# Fitting a nanobody to a helix-and-strand surface of a monooxygenase

A binder at this site has to cover methionine and valine side chains that lie among charged and polar neighbors. Burying nonpolar surface is generally favorable, but burying a charge without a partner is costly. The target, a monooxygenase from the FCB group, presents this mixture on a helical stretch and a nearby strand. Every structure and effect described here is computed, with each outcome judged by how a modelled interface scores, and none is measured.

Target sequence: MQAQLITYQLKDISQAEYLKQMVEPDAPIIAKVQGLISKTWLTDVAKNTFGGFYLWENKAAMDNFMHSDLVKAVVSRPYVTNVSSVDFEVNERASQITRGIPLMSSAANA

Starting nanobody (VHH): QVQLQESGGGLVQAGGSLRLSCAASGSISSVKYVGWYRQAPGKQREFVAISIGTSTTYAGSVKGRFTISRDNAKNTVYLQMNSLEPEDTAVYYCNVWLGGVDYWGQGTQVTVSA

Computed backbone of the complex, before any changes:
Amino acid sequence: MQAQLITYQLKDISQAEYLKQMVEPDAPIIAKVQGLISKTWLTDVAKNTFGGFYLWENKAAMDNFMHSDLVKAVVSRPYVTNVSSVDFEVNERASQITRGIPLMSSAANA
Amino acid sequence: QVQLQESGGGLVQAGGSLRLSCAASGSISSVKYVGWYRQAPGKQREFVAISIGTSTTYAGSVKGRFTISRDNAKNTVYLQMNSLEPEDTAVYYCNVWLGGVDYWGQGTQVTVSA
Repeated sequence: MQAQLITYQLKDISQAEYLKQMVEPDAPIIAKVQGLISKTWLTDVAKNTFGGFYLWENKAAMDNFMHSDLVKAVVSRPYVTNVSSVDFEVNERASQITRGIPLMSSAANA
Repeated sequence: QVQLQESGGGLVQAGGSLRLSCAASGSISSVKYVGWYRQAPGKQREFVAISIGTSTTYAGSVKGRFTISRDNAKNTVYLQMNSLEPEDTAVYYCNVWLGGVDYWGQGTQVTVSA
């Protein structure tokens, strides 16, 4: 399991337009990315810093996302600047104790 | 349209180092996505390293040994390869995403002997 923090800054776009042009259309697309467990969308208007915290099934799924046409298109948008990505292996046992991993009950509901 | 030309490949013994260069014929100063990929004989091309803005990401097999960098003033992308192993033997390709299209170099051969 791999965790990832992606951050970026915005230029020449309002918060309303950012939500309409990026967040709202991209969220349902990202939800379908293979091997994504979850994405928490992050906002700090005061620091002009936005992004997401991702949990991936494995590093290969994260790597496939990072070199996908989706990521290439997102980072090339004119209002997206200063993209940063850091990633970590997840201590799964400790993270489960603190409820840091979404419950994997979807297989029981299939 | 951009043309990419890799250089710096060759034969090296295991544990050695190489630095690959990728020169662009056109401006890449506005390009936010550059990468290195490799293809070993009989295998599919695989991801090695990418640079997105100021951030870099590496395949698990090369993390800690390889470093991607770029010099926008020289329109050049680099791959520093340290602690090379025979499994790193492949043709290495430079990649740039521009205008909705992937551009690829012709590749440079890296051969790592035991």

Numbering is sequential along each chain and follows no antibody scheme. The target's helical surface includes K59, M62, D63, M66, H67, D69, K72, V75 and S76, while loop residue V83 leads into strand residues S84 and S85. Every edit is made in the binder, and each trial is compared with the reference, the best design so far.

## The charged patch beside CDR3

Trial 1 combines T54→P + D102→S. Binder T54, in CDR2, only grazes target V83. D102, in CDR3, forms a salt bridge with target K72 while lying near the like charge of target D69. The result is a large predicted loss, and the variant has no reliable binding pose. Serine cannot keep the salt bridge, and proline restricts the loop backbone, so either edit could be responsible.

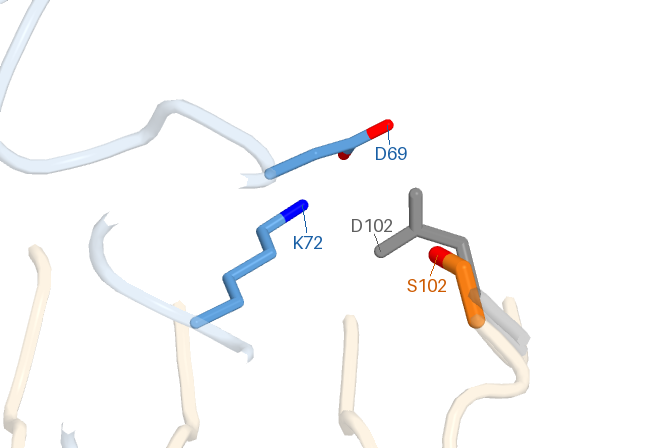
D102→S near target D69 and K72, with the variant laid onto the reference pose; in close-ups the old side chain is gray, the new one orange and target residues blue. Throughout, dashed lines are the polar contacts of just the one model drawn; the text counts only contacts that most of the models share.

Trial 2 makes D102→R alone, reversing the charge that sits between target D69 and K72. Predicted binding is sharply reduced, again without a dependable pose. Arginine might in principle pair with D69, but it also places a positive charge beside K72. Attraction to the lysine appears to matter more than repulsion from the aspartate.

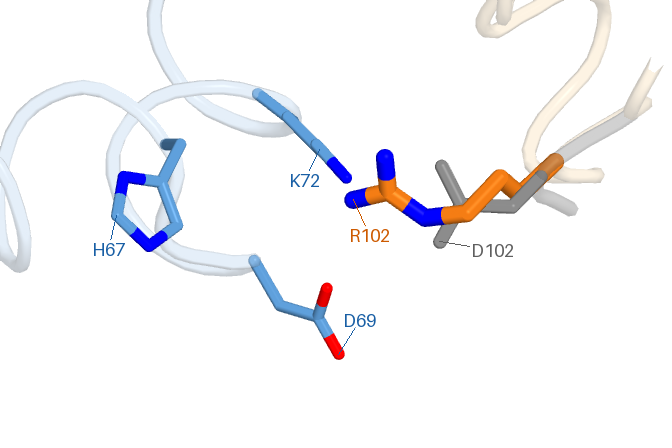
D102→R overlaid on the reference pose, with target H67, D69 and K72.

## Contacts with the target backbone

In trial 3, S55→G removes a CDR2 side chain from a residue that rests against target S84 and S85 and hydrogen-bonds to the S85 backbone. The variant scores below the reference, and its placement is uncertain. Glycine offers no side chain to lay against the strand and makes the loop more flexible, either of which could explain the loss.

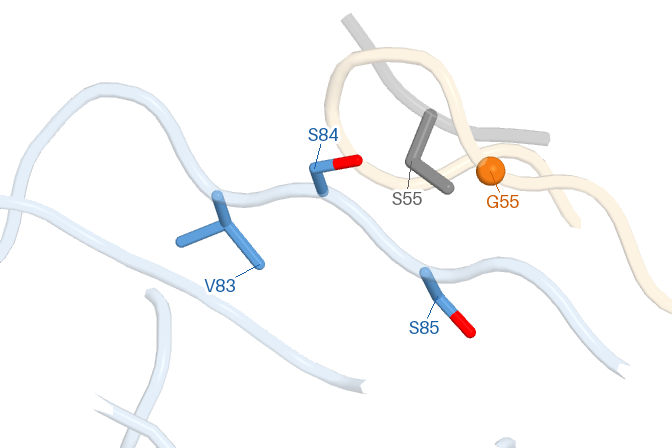
S55→G beside target V83, S84 and S85.

Trial 4 tests K32→G in CDR1, where the lysine hydrogen-bonds to the backbone of target V75, R77 and V80. This edit is expected to reduce affinity, and the model cannot settle on a pose. A lysine can reach backbone carbonyls with its amino group and cover nearby surface with its hydrocarbon stem. Glycine presumably gives up both possibilities. The starting design remains the reference.

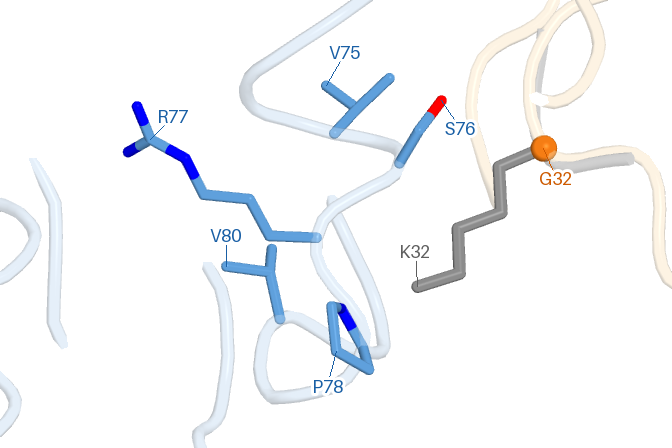
K32→G superimposed on the reference pose, near target V75, S76, R77, P78 and V80.

## The helical face

Trial 5 introduces T57→Y in CDR2, where threonine makes only marginal contact with target D63 and M66. Predicted binding is improved, and the variant becomes the reference. The tyrosine packs against target M62, D63 and M66 and hydrogen-bonds to D63. It probably suits this mixed surface because its ring covers the methionines while its hydroxyl offers a polar partner.

The rest of the interface adjusts. Binder K32 now lies against target V75 and S76 but loses its bond to the V75 backbone, and binder T54 meets target N82. Binder Y33 leaves target H67, and the backbone bond from binder Y58 to target K59 disappears.

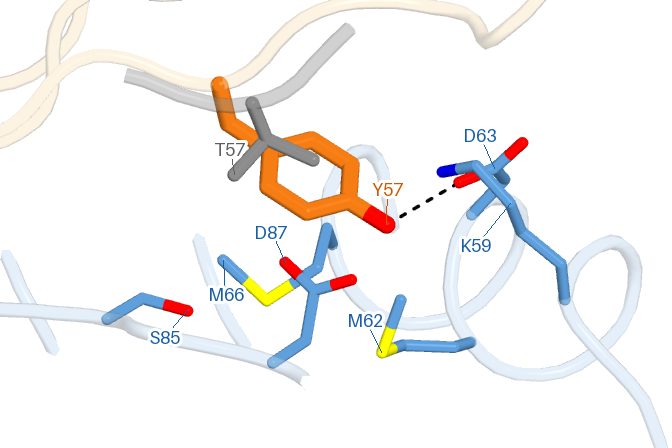
T57→Y among target K59, M62, D63 and M66.

Trial 6 pairs Y33→R + I50→R. Binder Y33, in CDR1, lies on target K72 and V75, and I50, in CDR2, lies on target M66. The pair scores far below the reference and yields no trustworthy complex. Both edits put positive charge where neutral side chains cover largely nonpolar surface, one of them next to a lysine. That is a plausible cause, though their effects cannot be separated.

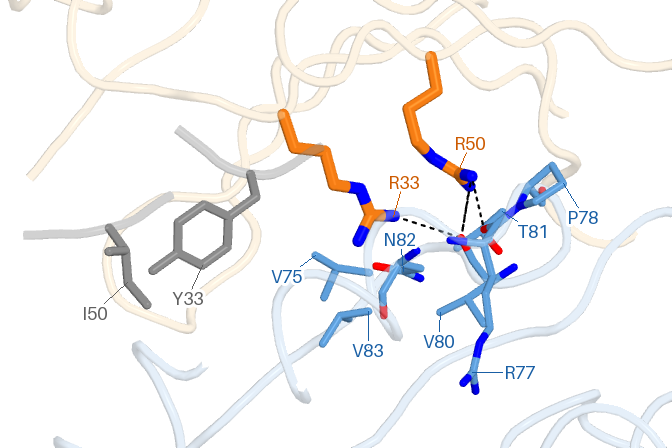
Y33→R + I50→R, with target V75, R77, P78, V80 and V83 among the residues drawn.

Trial 7 makes Y33→F, removing just the hydroxyl from the ring that contacts target K72 and V75. The edit is predicted to boost binding and is carried forward. Phenylalanine keeps those contacts and adds target H67, while binder T54 loses touch with target N82. The ring seems to be the useful part of this residue, and it may seat more easily without a hydroxyl to accommodate.

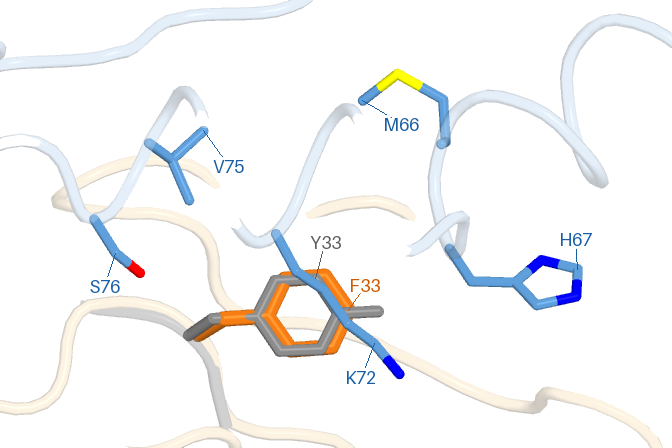
Y33→F with target M66, H67, K72, V75 and S76.

In trial 8, N95→Y enlarges a CDR3 residue that just brushes target K72. A large predicted loss follows, even though the tyrosine both packs against K72 and hydrogen-bonds to it. Elsewhere, binder K32 separates from target S76, binder S55 stops packing on target S84, and binder D102 is no longer close to target D69. These changes do not readily explain so large a loss. The ring may shift the binder as a whole, a reminder that new local contacts need not improve an interface.

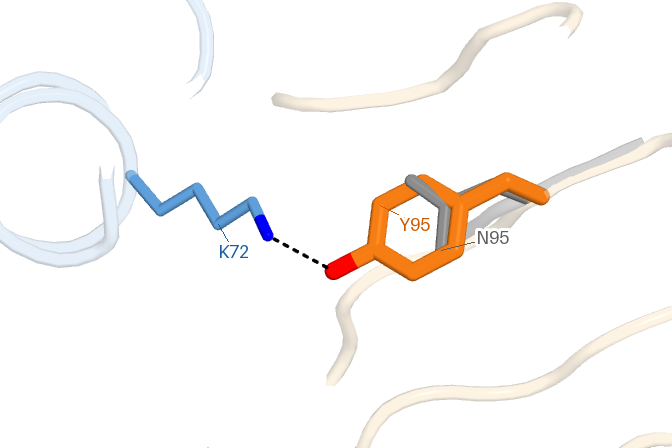
N95→Y next to target K72.

Trial 9 applies Y57→A + D102→A. In the current reference, Y57 covers target M62, D63 and M66 and hydrogen-bonds to target K59 and D63, while D102 pairs with target K72 near D69. Predicted binding falls steeply, and no convincing pose remains. Alanine can replace neither the ring nor the charge, so the binder probably loses support in both regions, in unknown proportions.

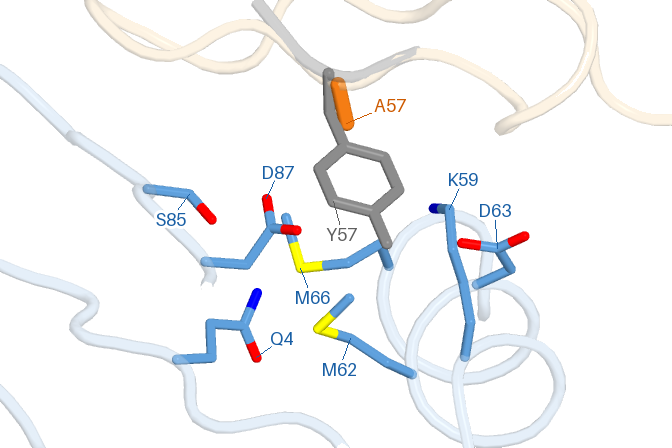
Y57→A placed on the reference pose, near target K59, M62, D63 and M66.

## Where CDR1 and CDR2 meet helix and strand

Trial 10 joins F33→L + S55→Y. Binder F33 contacts target H67, K72 and V75. Binder S55 rests on target S84, bonds to the S85 backbone and makes a backbone-to-backbone hydrogen bond with target V83. The combination is expected to reduce affinity greatly, and the binding geometry is unresolved. Leucine lacks the flat face of phenylalanine, and tyrosine needs more room than serine, but this result does not show that either edit is harmful alone.

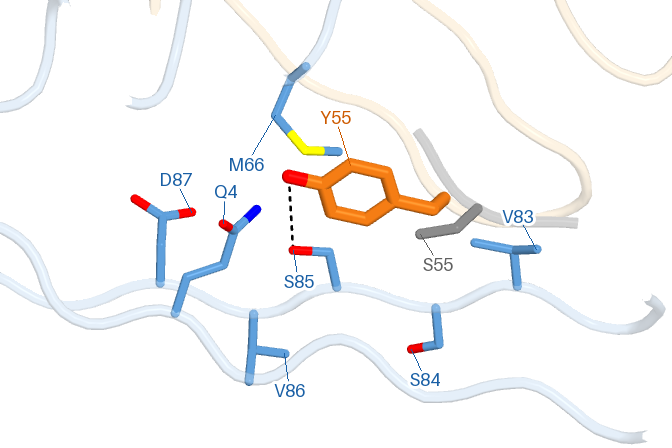
S55→Y near target V83, S84, S85, V86 and D87.

Trial 11 tries I50→M + Y57→S. Both original residues touch target M66, and Y57 also packs on target M62 and D63 and bonds to K59 and D63. The variant scores well below the reference, with no reliable pose. Serine retains a hydroxyl but lacks the reach and surface of tyrosine. That is a likely contributor, given the gain in trial 5, although the methionine's effect is unknown.

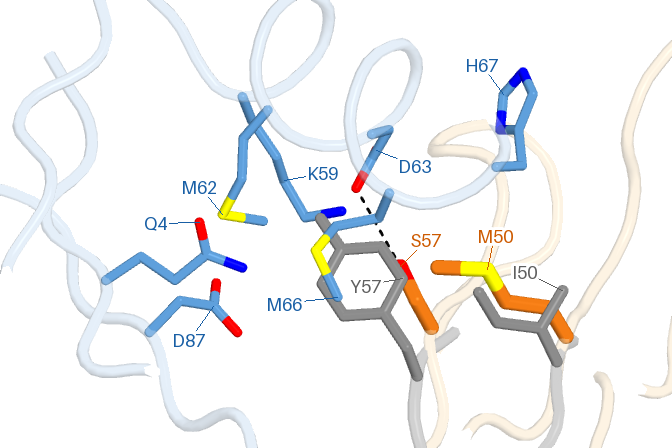
I50→M + Y57→S around target K59, M62, D63, M66 and H67.

Trial 12 makes K32→W + W97→Y. Binder K32 lies along target V75 and S76 and bonds to the backbone of R77 and V80, while W97, in CDR3, packs against target K72. These edits are predicted to diminish binding severely, and the model finds no clear placement. Tryptophan cannot mimic a slender, flexible lysine, and tyrosine offers K72 a smaller aromatic face. Either change might account for the result.

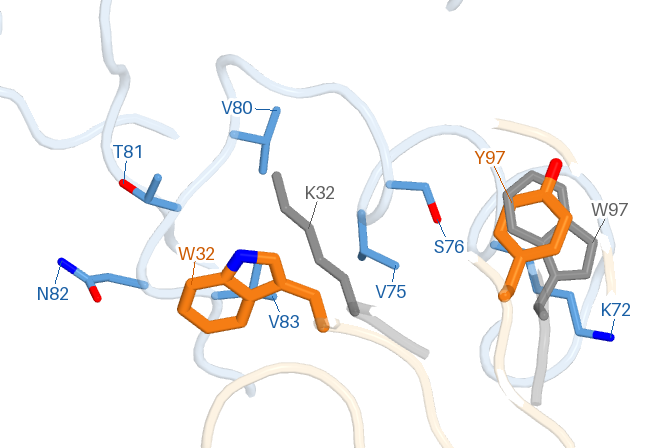
K32→W + W97→Y with target K72, V75, S76, V80 and V83.

Trial 13 combines I50→L + T54→G. The isoleucine packs on target M66, and the threonine lightly touches target N82 and V83. This brings a predicted gain, and both edits enter the reference. L50 reaches target H67 as well as M66, while G54 only skims V83.

Binder G53 gains a backbone-to-backbone hydrogen bond with target V83, although binder I52 no longer packs on V83 and binder K32 loses its bond to the target R77 backbone. Leucine's branching may fit the helix better, or glycine may let the loop approach the target backbone. The credit belongs to the pair.

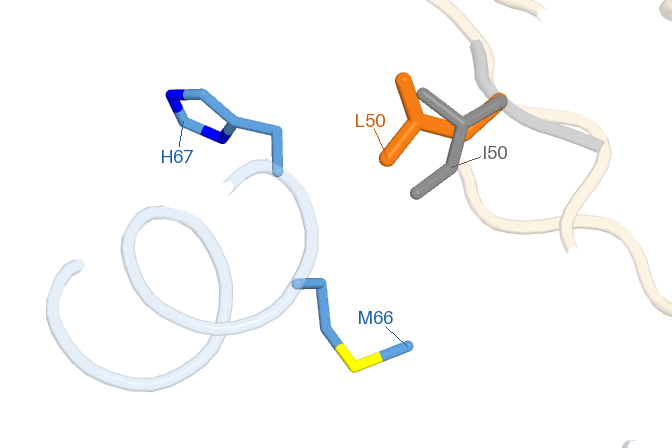
I50→L beside target M66 and H67.

Trial 14 tests Y57→I, replacing the residue that spans target M62, D63 and M66 and hydrogen-bonds to D63. Predicted binding is greatly reduced, and the pose becomes uncertain. Isoleucine is hydrophobic, but it is shorter, branches close to the backbone and has no hydrogen-bonding side chain. Since this edit stands alone, it suggests that hydrophobicity is insufficient here and that tyrosine's shape, its hydroxyl or both matter.

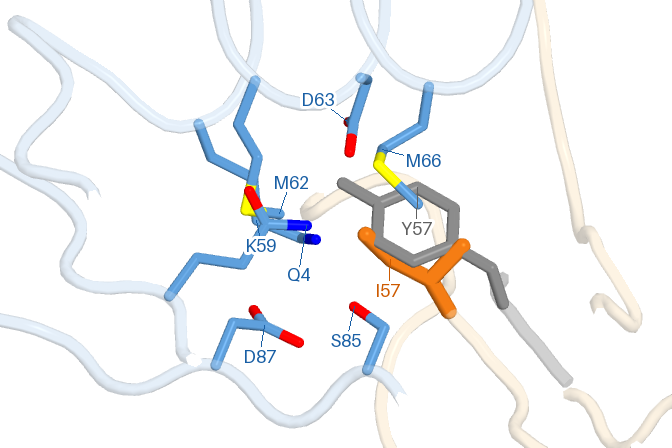
Y57→I with target K59, M62, D63 and M66.

In trial 15, G54→F adds a ring where glycine hardly contacts target V83. The design scores below the reference. F54 packs on target N82, and binder I52 and K32 recover their contacts with target V83 and the R77 backbone, respectively. However, the backbone bond between binder G53 and target V83 is lost. That bond is also absent with threonine at position 54, so glycine may permit a loop shape worth more than the added packing.

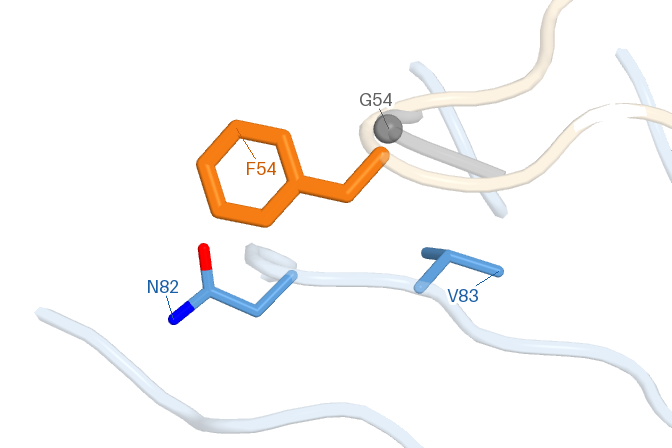
G54→F near target N82 and V83.

Trial 16 makes F33→Q, exchanging the ring that lies on target H67, K72 and V75 for a polar amide. The predicted loss is large, and no credible pose emerges. Glutamine probably covers the valine and the lysine's stem poorly, and it is costly to bury without hydrogen-bond partners. This fits the earlier preference for phenylalanine over the more polar tyrosine.

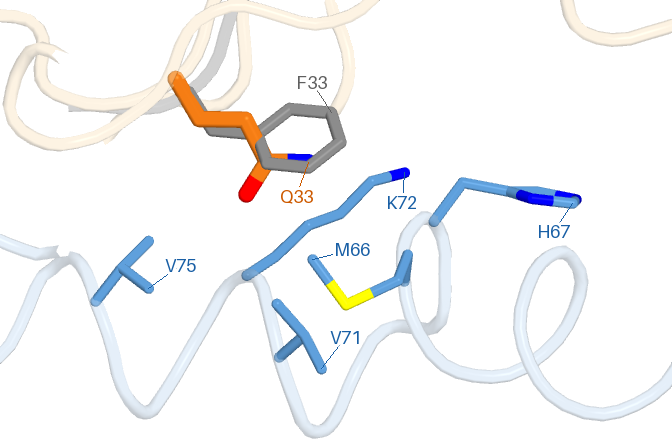
F33→Q laid onto the reference pose, with target M66, H67, V71, K72 and V75.

Trial 17 pairs V34→L + S55→F. Binder V34, in CDR1, has no persistent target contact, and S55 now packs only on target S84. The pair is expected to enhance affinity and becomes the reference. F55 lies across target S84 and S85, while L34 still makes no steady contact. Binder I52 gains target M66 as binder L50 leaves it. The bonds from binder K32 to the target V80 backbone and from binder G53 to target V83 are lost.

Broader coverage of the strand may compensate for those bonds, but leucine could also help by altering the binder's internal packing. The gain with a ring at position 55 also cautions against blaming the loss in trial 10 on bulk at that position.

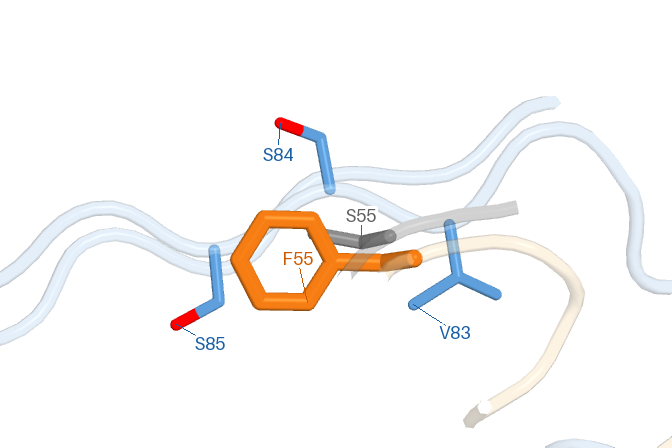
S55→F against target V83, S84 and S85.

## The assembled interface

The best design is the product of trial 17, carrying Y33→F + V34→L + I50→L + T54→G + S55→F + T57→Y. It scores far above the starting nanobody, and its interface is predicted with confidence.

Final sequence: QVQLQESGGGLVQAGGSLRLSCAASGSISSVKFLGWYRQAPGKQREFVALSIGGFTYYAGSVKGRFTISRDNAKNTVYLQMNSLEPEDTAVYYCNVWLGGVDYWGQGTQVTVSA

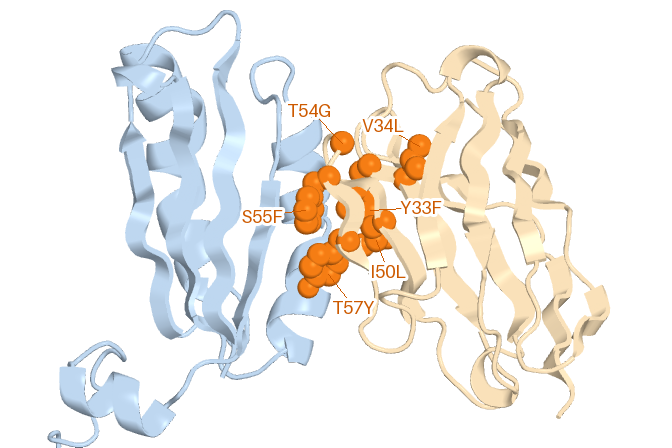
The whole final complex, with the target pale blue, the binder pale orange and side chains that differ from the start shown as orange spheres.

## What this target wants from a binder

The predictions favor aromatic rings on the helical face, with polarity matched to the surroundings. Binder position 57 prefers tyrosine, which covers target M62 and M66 and bonds to D63. Position 33 prefers phenylalanine against target H67, K72 and V75. Binder L50 and I52 add nonpolar contact with target H67, M66 and V75. Framework residue F47 rests on target D63 and H67, and binder W97 on target D69 and K72, though neither is tested alone.

At the edges, the models favor keeping binder D102 opposite target K72 and binder K32 along target V75 and S76. Near the strand they favor glycine at binder position 54 and phenylalanine at 55, adopted together with L50 and L34, respectively.

The clearest predicted penalties in the binder come from a positive charge at 102, glutamine at 33, isoleucine at 57 and tyrosine at 95. Glycine at 32 or 55 and phenylalanine at 54 are also disfavored. Overall, the predictions favor well-fitted rings with a retained salt bridge, and they reward added bulk only at particular positions.